Antibody variants against a bacterial methylated-DNA--protein-cysteine methyltransferase

The starting design was an antibody Fv that sat across several helices and neighbouring loops of a bacterial methylated-DNA--protein-cysteine methyltransferase, a DNA repair protein.

Target sequence: MQPNFFERVYRLVRQIPRGRVASYGQIAALLGHPRAARTVGWALSALHGDEVADVPWQRVINSAGRISISRADLSADLQRALLEEEGVEFDLRGYVDWRRYGWEGLSLPEIEALWQDRT

Starting design: VH: EVQLVQSGAEVKKPGESLKISCKGSGYRFAIHFTGWVRQMPGKGLEWMGIIFPAISLIRYSPSFQGQVTISADKSITTAYLQWSSLKASDTAMYYCARVLQHGYSSAVDLWGQGTLVTVSS VL: DIVMTQTPLSSPVTLGQPASISCRSSQSLLDGYGNSNLSWLQQRPGQPPRLLIYEASNRDSGVPDRFSGSGAGTDFTLKISRVEAEDVGVYYCMQTYSYPFTFGGGTKVEIK

All structures and changes in binding described here were computed, and none was checked by experiment. The prefixes H: and L: mark the antibody's heavy and light chains, target residues have no prefix, and numbering is sequential along each chain.

The heavy chain gathered H:Phe33, H:Ile50, H:Phe52 and H:Leu57 around the target's helical Leu74 and Leu78, with a salt bridge from H:Arg59 to Asp77 alongside. From CDR-H3, H:Tyr104 reached Leu44, Ser45 and Trp57. In CDR-L1, L:Tyr33 lay against Gly41, Trp42 and Ser45, while L:Asp31 paired with Arg71.

The first candidate changed L:Asn35 to Arg in CDR-L1, and the modelled interaction got stronger. Both side chains only grazed Ser45. Elsewhere, the backbone of L:Gly32 gained a hydrogen bond to Arg38, and a backbone bond between L:Tyr97 and Asp73 disappeared. Arginine may have altered how the loop settled, but its own contacts did not explain the gain. This candidate became the working design.

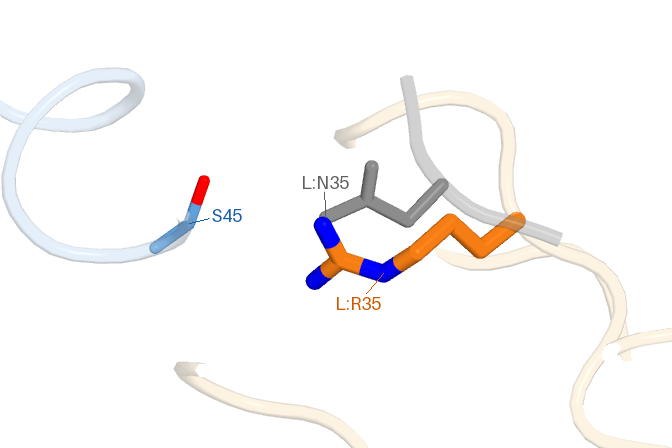
L:Asn35 to Arg beside Ser45, with the old side chain in gray, the new one in orange and the target in blue. Dashes in these pictures mark polar contacts in a single prediction; the text follows the consensus of the predictions, so the two can differ.

The next candidate combined L:Asp31 to Glu with L:Tyr33 to Lys, both in CDR-L1, and the predicted effect was negative. Aspartate had formed a salt bridge with Arg71, whereas the longer glutamate found no lasting partner despite having the same charge. Lysine still touched Trp42 but gave up Gly41 and Ser45, plausibly because a flexible chain covers a helix face less well than a flat ring. Either substitution could have been responsible, and neither was kept.

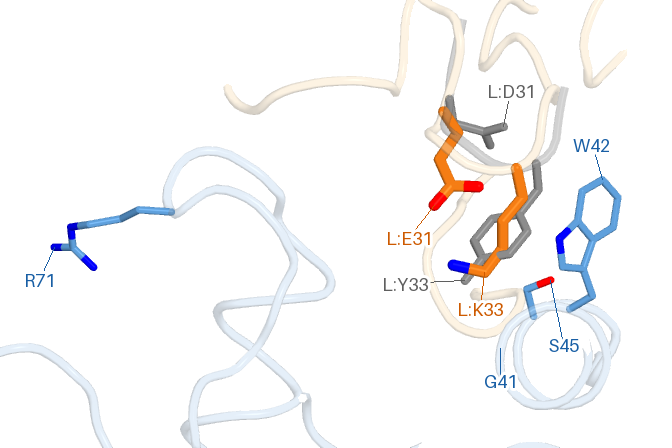
L:Asp31 to Glu and L:Tyr33 to Lys, with Gly41, Trp42, Ser45 and Arg71.

Changing L:Ser36 to Asn left predicted binding about the same. Neither residue at this CDR-L1 position held a steady contact with the target. The bond from L:Gly32 to Arg38 vanished without evident cost, which suggested that it mattered little. Serine stayed.

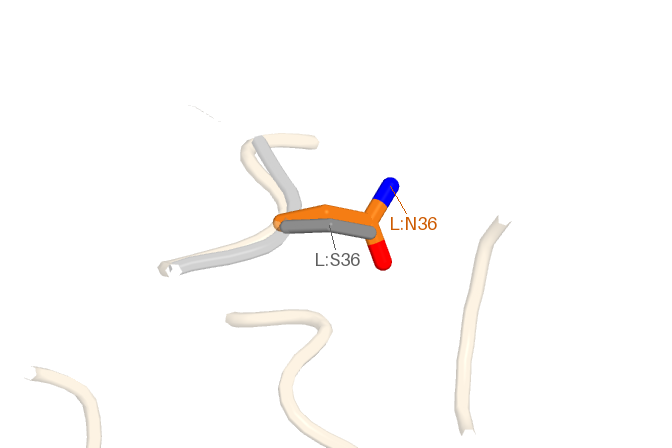
L:Ser36 to Asn, with no target residue near enough to be drawn.

In CDR-H3, H:Gln101 to Met was expected to hurt. In the working design, glutamine brushed His48, Gly49, Val52, Ser75 and Leu78, while methionine only skimmed Trp57 and Leu78. A salt bridge between H:Arg28 and Asp54 was also lost. An amide may suit this partly polar spot better than a nonpolar thioether, although such light contacts made that reading tentative. Glutamine was retained.

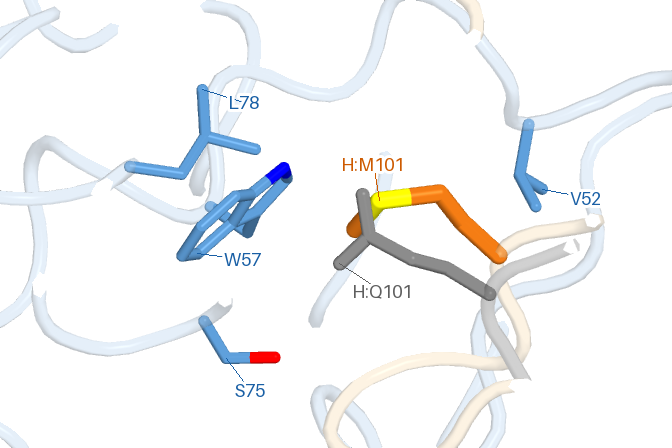
H:Gln101 to Met among Val52, Trp57, Ser75 and Leu78.

One position along, H:His102 to Tyr had a neutral predicted effect. Each ring rested against His48, so either aromatic side chain seemed able to do the job. A new contact between H:His32 and Gly49 brought no clear benefit, and the working design kept histidine.

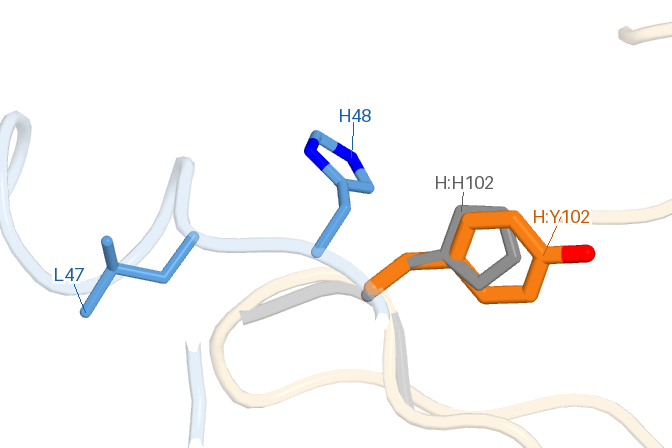
H:His102 to Tyr next to Leu47 and His48.

With H:Ile55 to Leu in CDR-H2, the modelled interaction was essentially unchanged. Both residues lay against Ala81, Leu82 and Glu85. These hydrophobic side chains are the same size and differ in branching, which this stretch of helix apparently tolerated. Isoleucine remained.

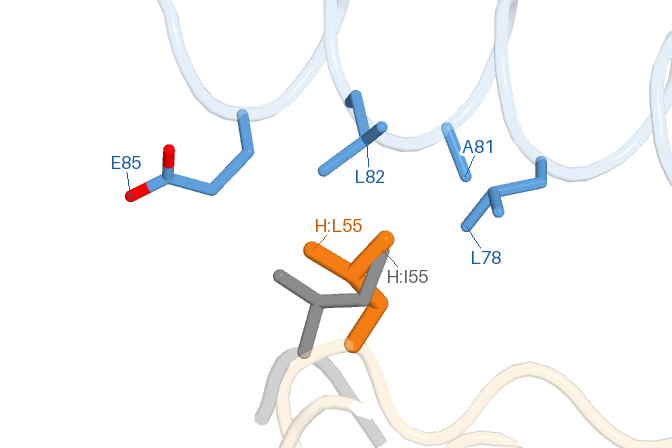
H:Ile55 to Leu, with Leu78, Ala81, Leu82 and Glu85.

Changing H:Ser106 to Phe in CDR-H3 made the modelled interaction much stronger. Serine had made no stable contact, but the phenyl ring pressed against Leu74 and Ser75, and nearby H:Tyr104 also came to rest on Ser75. The ring probably filled empty space and buried more of Leu74, extending the hydrophobic cluster already around it. The substitution joined L:Arg35 in the working design.

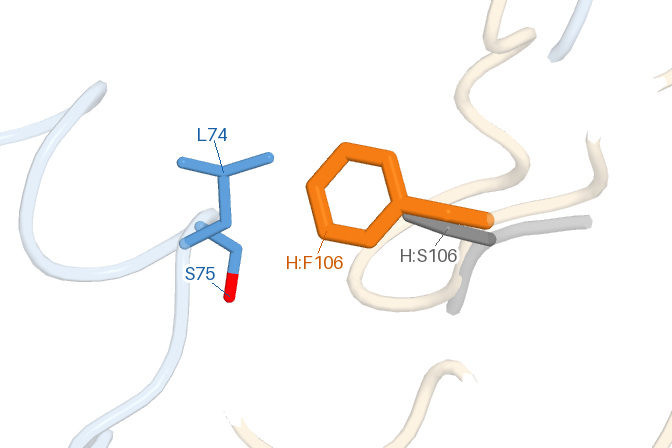
H:Ser106 to Phe beside Leu74 and Ser75.

Another candidate paired H:Gln101 to Trp with L:Tyr33 to Asn, and its predicted effect was strongly negative. Tryptophan kept glutamine's contact with Val52, reached Trp57 and hydrogen-bonded to Ser75. Asparagine traded tyrosine's coverage of Gly41, Trp42 and Ser45 for a hydrogen bond to Ser45. Meanwhile, H:Arg28 gained contact with Asp50, but H:Tyr104 lost its hold on Tyr24 and Leu44. Removing the light-chain ring, crowding CDR-H3, or both could have outweighed the new bonds. Both substitutions were dropped.

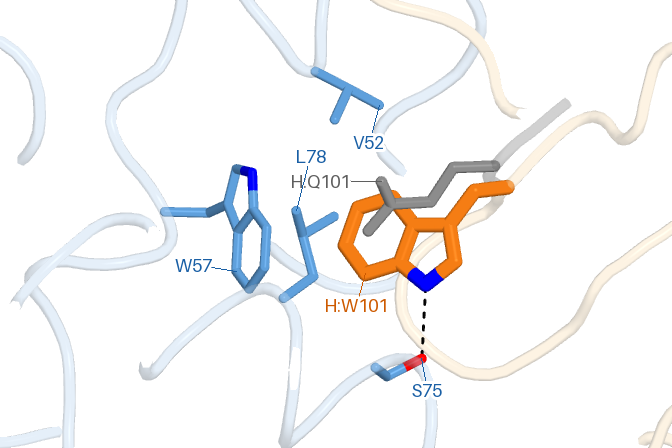
H:Gln101 to Trp, with Val52, Trp57, Ser75 and Leu78.

L:Ser36 to Asn came up again, now with H:Phe106 present, and the predicted effect was neutral. The position still made no sustained contact with either side chain. H:Tyr104 lost its contact with Ser75 at no apparent cost, and the working design stood.

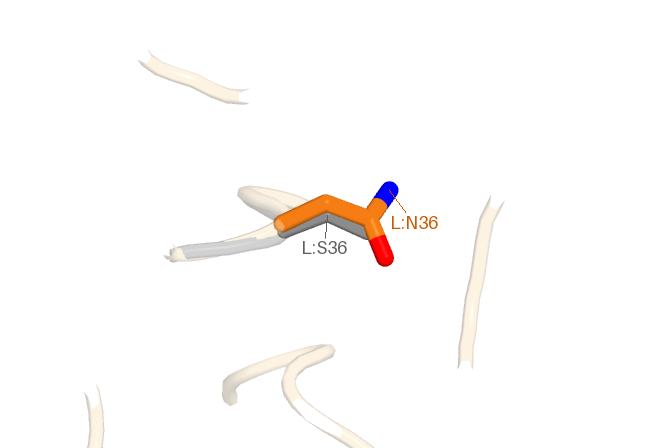
L:Ser36 to Asn, with no target residue within drawing distance.

In CDR-H2, H:Leu57 to Phe was expected neither to help nor to hurt. Leucine touched Leu78 and Ala81, and the larger ring added Leu74 and Asp77. However, H:Tyr104 lost its bond to Tyr24 and its contact with Leu44, so a local gain may have been offset elsewhere. Leucine was kept.

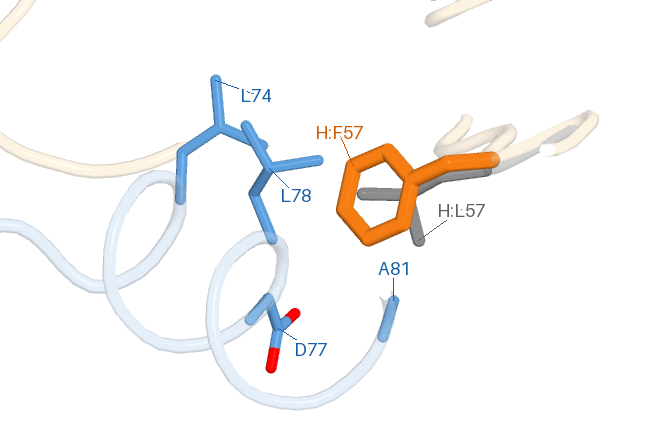
H:Leu57 to Phe alongside Leu74, Asp77, Leu78 and Ala81.

The substitution H:Phe33 to Met in CDR-H1 weakened the modelled interaction. Phenylalanine had spanned Leu74 and Leu78, a helical turn apart, while methionine held neither consistently. New hydrogen bonds from H:His32 to Asp50 and from H:Tyr104 to Arg71 did not compensate. Since methionine is also hydrophobic, the ring's breadth and rigidity were probably what mattered. The candidate was set aside.

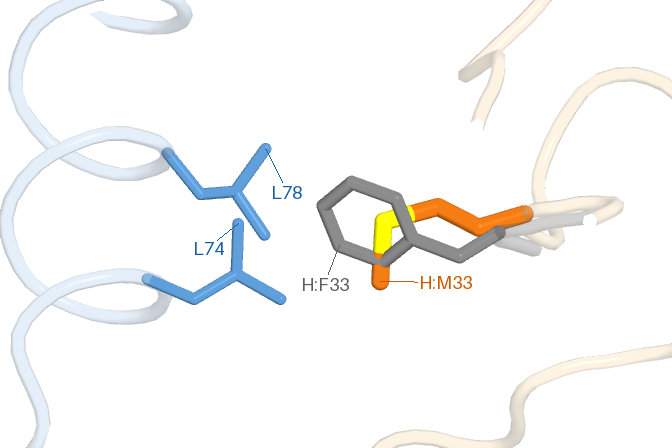
H:Phe33 to Met, with Leu74 and Leu78.

For H:Tyr104 to Gly in CDR-H3, the predicted effect was negative. Tyrosine had hydrogen-bonded to Tyr24 and nestled among Leu44, Ser45, Trp57 and Ser75, whereas glycine offered only a backbone bond to Arg71. H:Gln101 also lost contact with Val52, although L:Tyr33 gained a bond to the Gly41 backbone. Removing the side chain may have left a gap or loosened the loop. Tyrosine stayed in place.

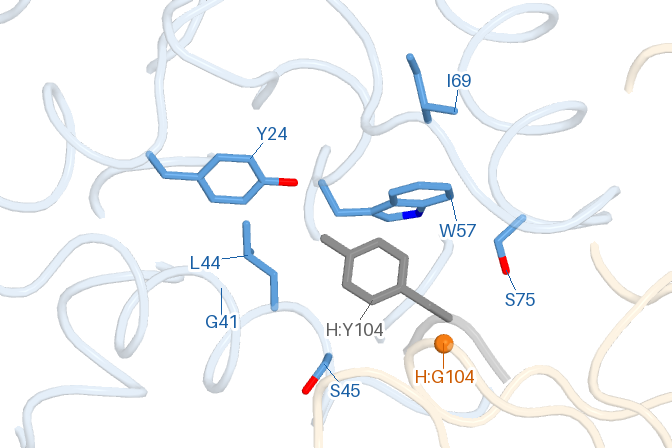
H:Tyr104 to Gly among Tyr24, Leu44, Ser45, Trp57 and Ser75.

At the same position, H:Tyr104 to Leu left the modelled interaction about as strong as in the working design. Leucine also gave up tyrosine's contacts, but it leaned on Arg71, and H:His32 gained a hydrogen bond to Asp50. Taken with the glycine result, this suggested that a substantial side chain mattered more than the ring or its bond to Tyr24. Leucine was not carried forward.

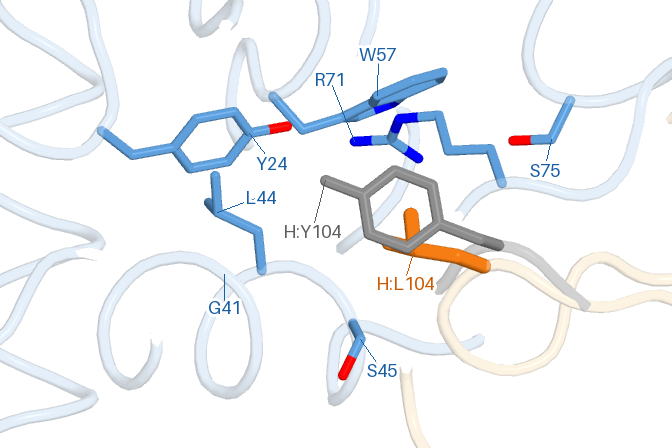
H:Tyr104 to Leu, with Tyr24, Leu44, Ser45, Trp57 and Arg71.

A candidate carrying H:Ile31 to Val in CDR-H1 and L:Ser98 to Tyr in CDR-L3 was expected to help. Valine preserved isoleucine's contact with Ala53. Tyrosine lost serine's hydrogen bond to the Ala72 backbone and made only glancing contact with Asp73. Elsewhere, H:Tyr104 exchanged Ser75 for Arg71, H:Phe106 reached Ala72, and L:Gly32 formed a backbone bond with Ser70. A closer fit to the Ser70 to Ala72 loop may explain the gain, but neither substitution was tested alone. Both entered the working design.

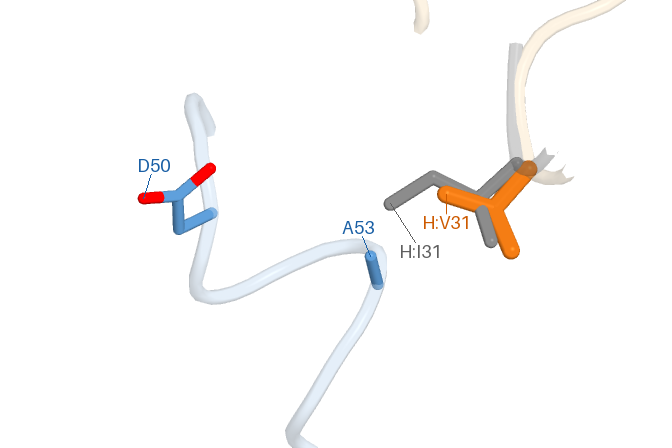
H:Ile31 to Val near Asp50 and Ala53.

Changing L:Asp31 to Gly made little difference to predicted binding. In this working design the aspartate no longer formed a salt bridge and merely brushed Ser70 and Arg71, so there was probably little to lose. Glycine kept only a faint contact with Ser70, and aspartate was retained.

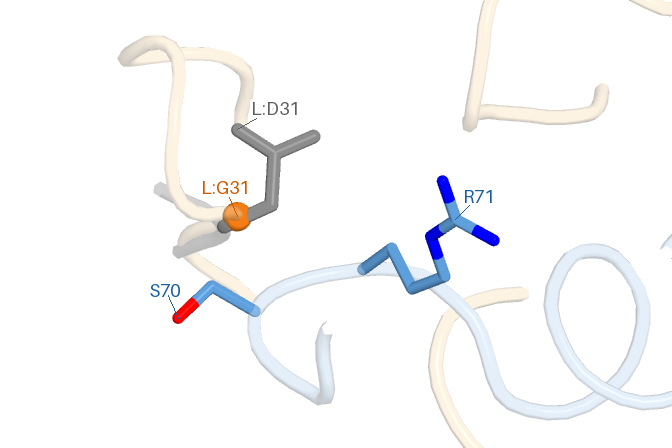
L:Asp31 to Gly beside Ser70 and Arg71.

The best design overall carried L:Asn35 to Arg, H:Ser106 to Phe, H:Ile31 to Val and L:Ser98 to Tyr. Its modelled interaction was much stronger than that of the start, and its interface was predicted with confidence.

Final design: VH: EVQLVQSGAEVKKPGESLKISCKGSGYRFAVHFTGWVRQMPGKGLEWMGIIFPAISLIRYSPSFQGQVTISADKSITTAYLQWSSLKASDTAMYYCARVLQHGYSFAVDLWGQGTLVTVSS VL: DIVMTQTPLSSPVTLGQPASISCRSSQSLLDGYGRSNLSWLQQRPGQPPRLLIYEASNRDSGVPDRFSGSGAGTDFTLKISRVEAEDVGVYYCMQTYYYPFTFGGGTKVEIK

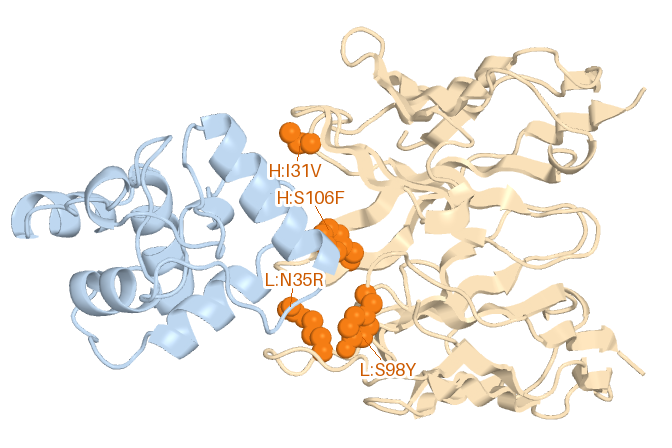
The whole final complex, with the target in pale blue, the antibody in pale orange and the side chains that differ from the start as orange spheres.

Above all, the predictions favored a hydrophobic enclosure for Leu74 and Leu78, with aromatic rings at H:33 and H:106, support from H:Ile50, H:Phe52 and L:Phe101, and H:Arg59 pairing with Asp77 at its edge. Positions H:55 and H:57 tolerated the hydrophobic alternatives tried. The predictions also favored a sizeable side chain such as tyrosine or leucine at H:104, glutamine at H:101, and arginine at L:35, which in the final model hydrogen-bonded to the Ser45 backbone. H:Val31 and L:Tyr98 were favored as a pair. Tyrosine at L:33 looked worth keeping against Gly41, Trp42 and Ser45, although it was only ever replaced alongside another substitution. The choices to avoid were methionine at H:33 or H:101, glycine at H:104, and the combinations that exchanged the L:Tyr33 ring for lysine or asparagine.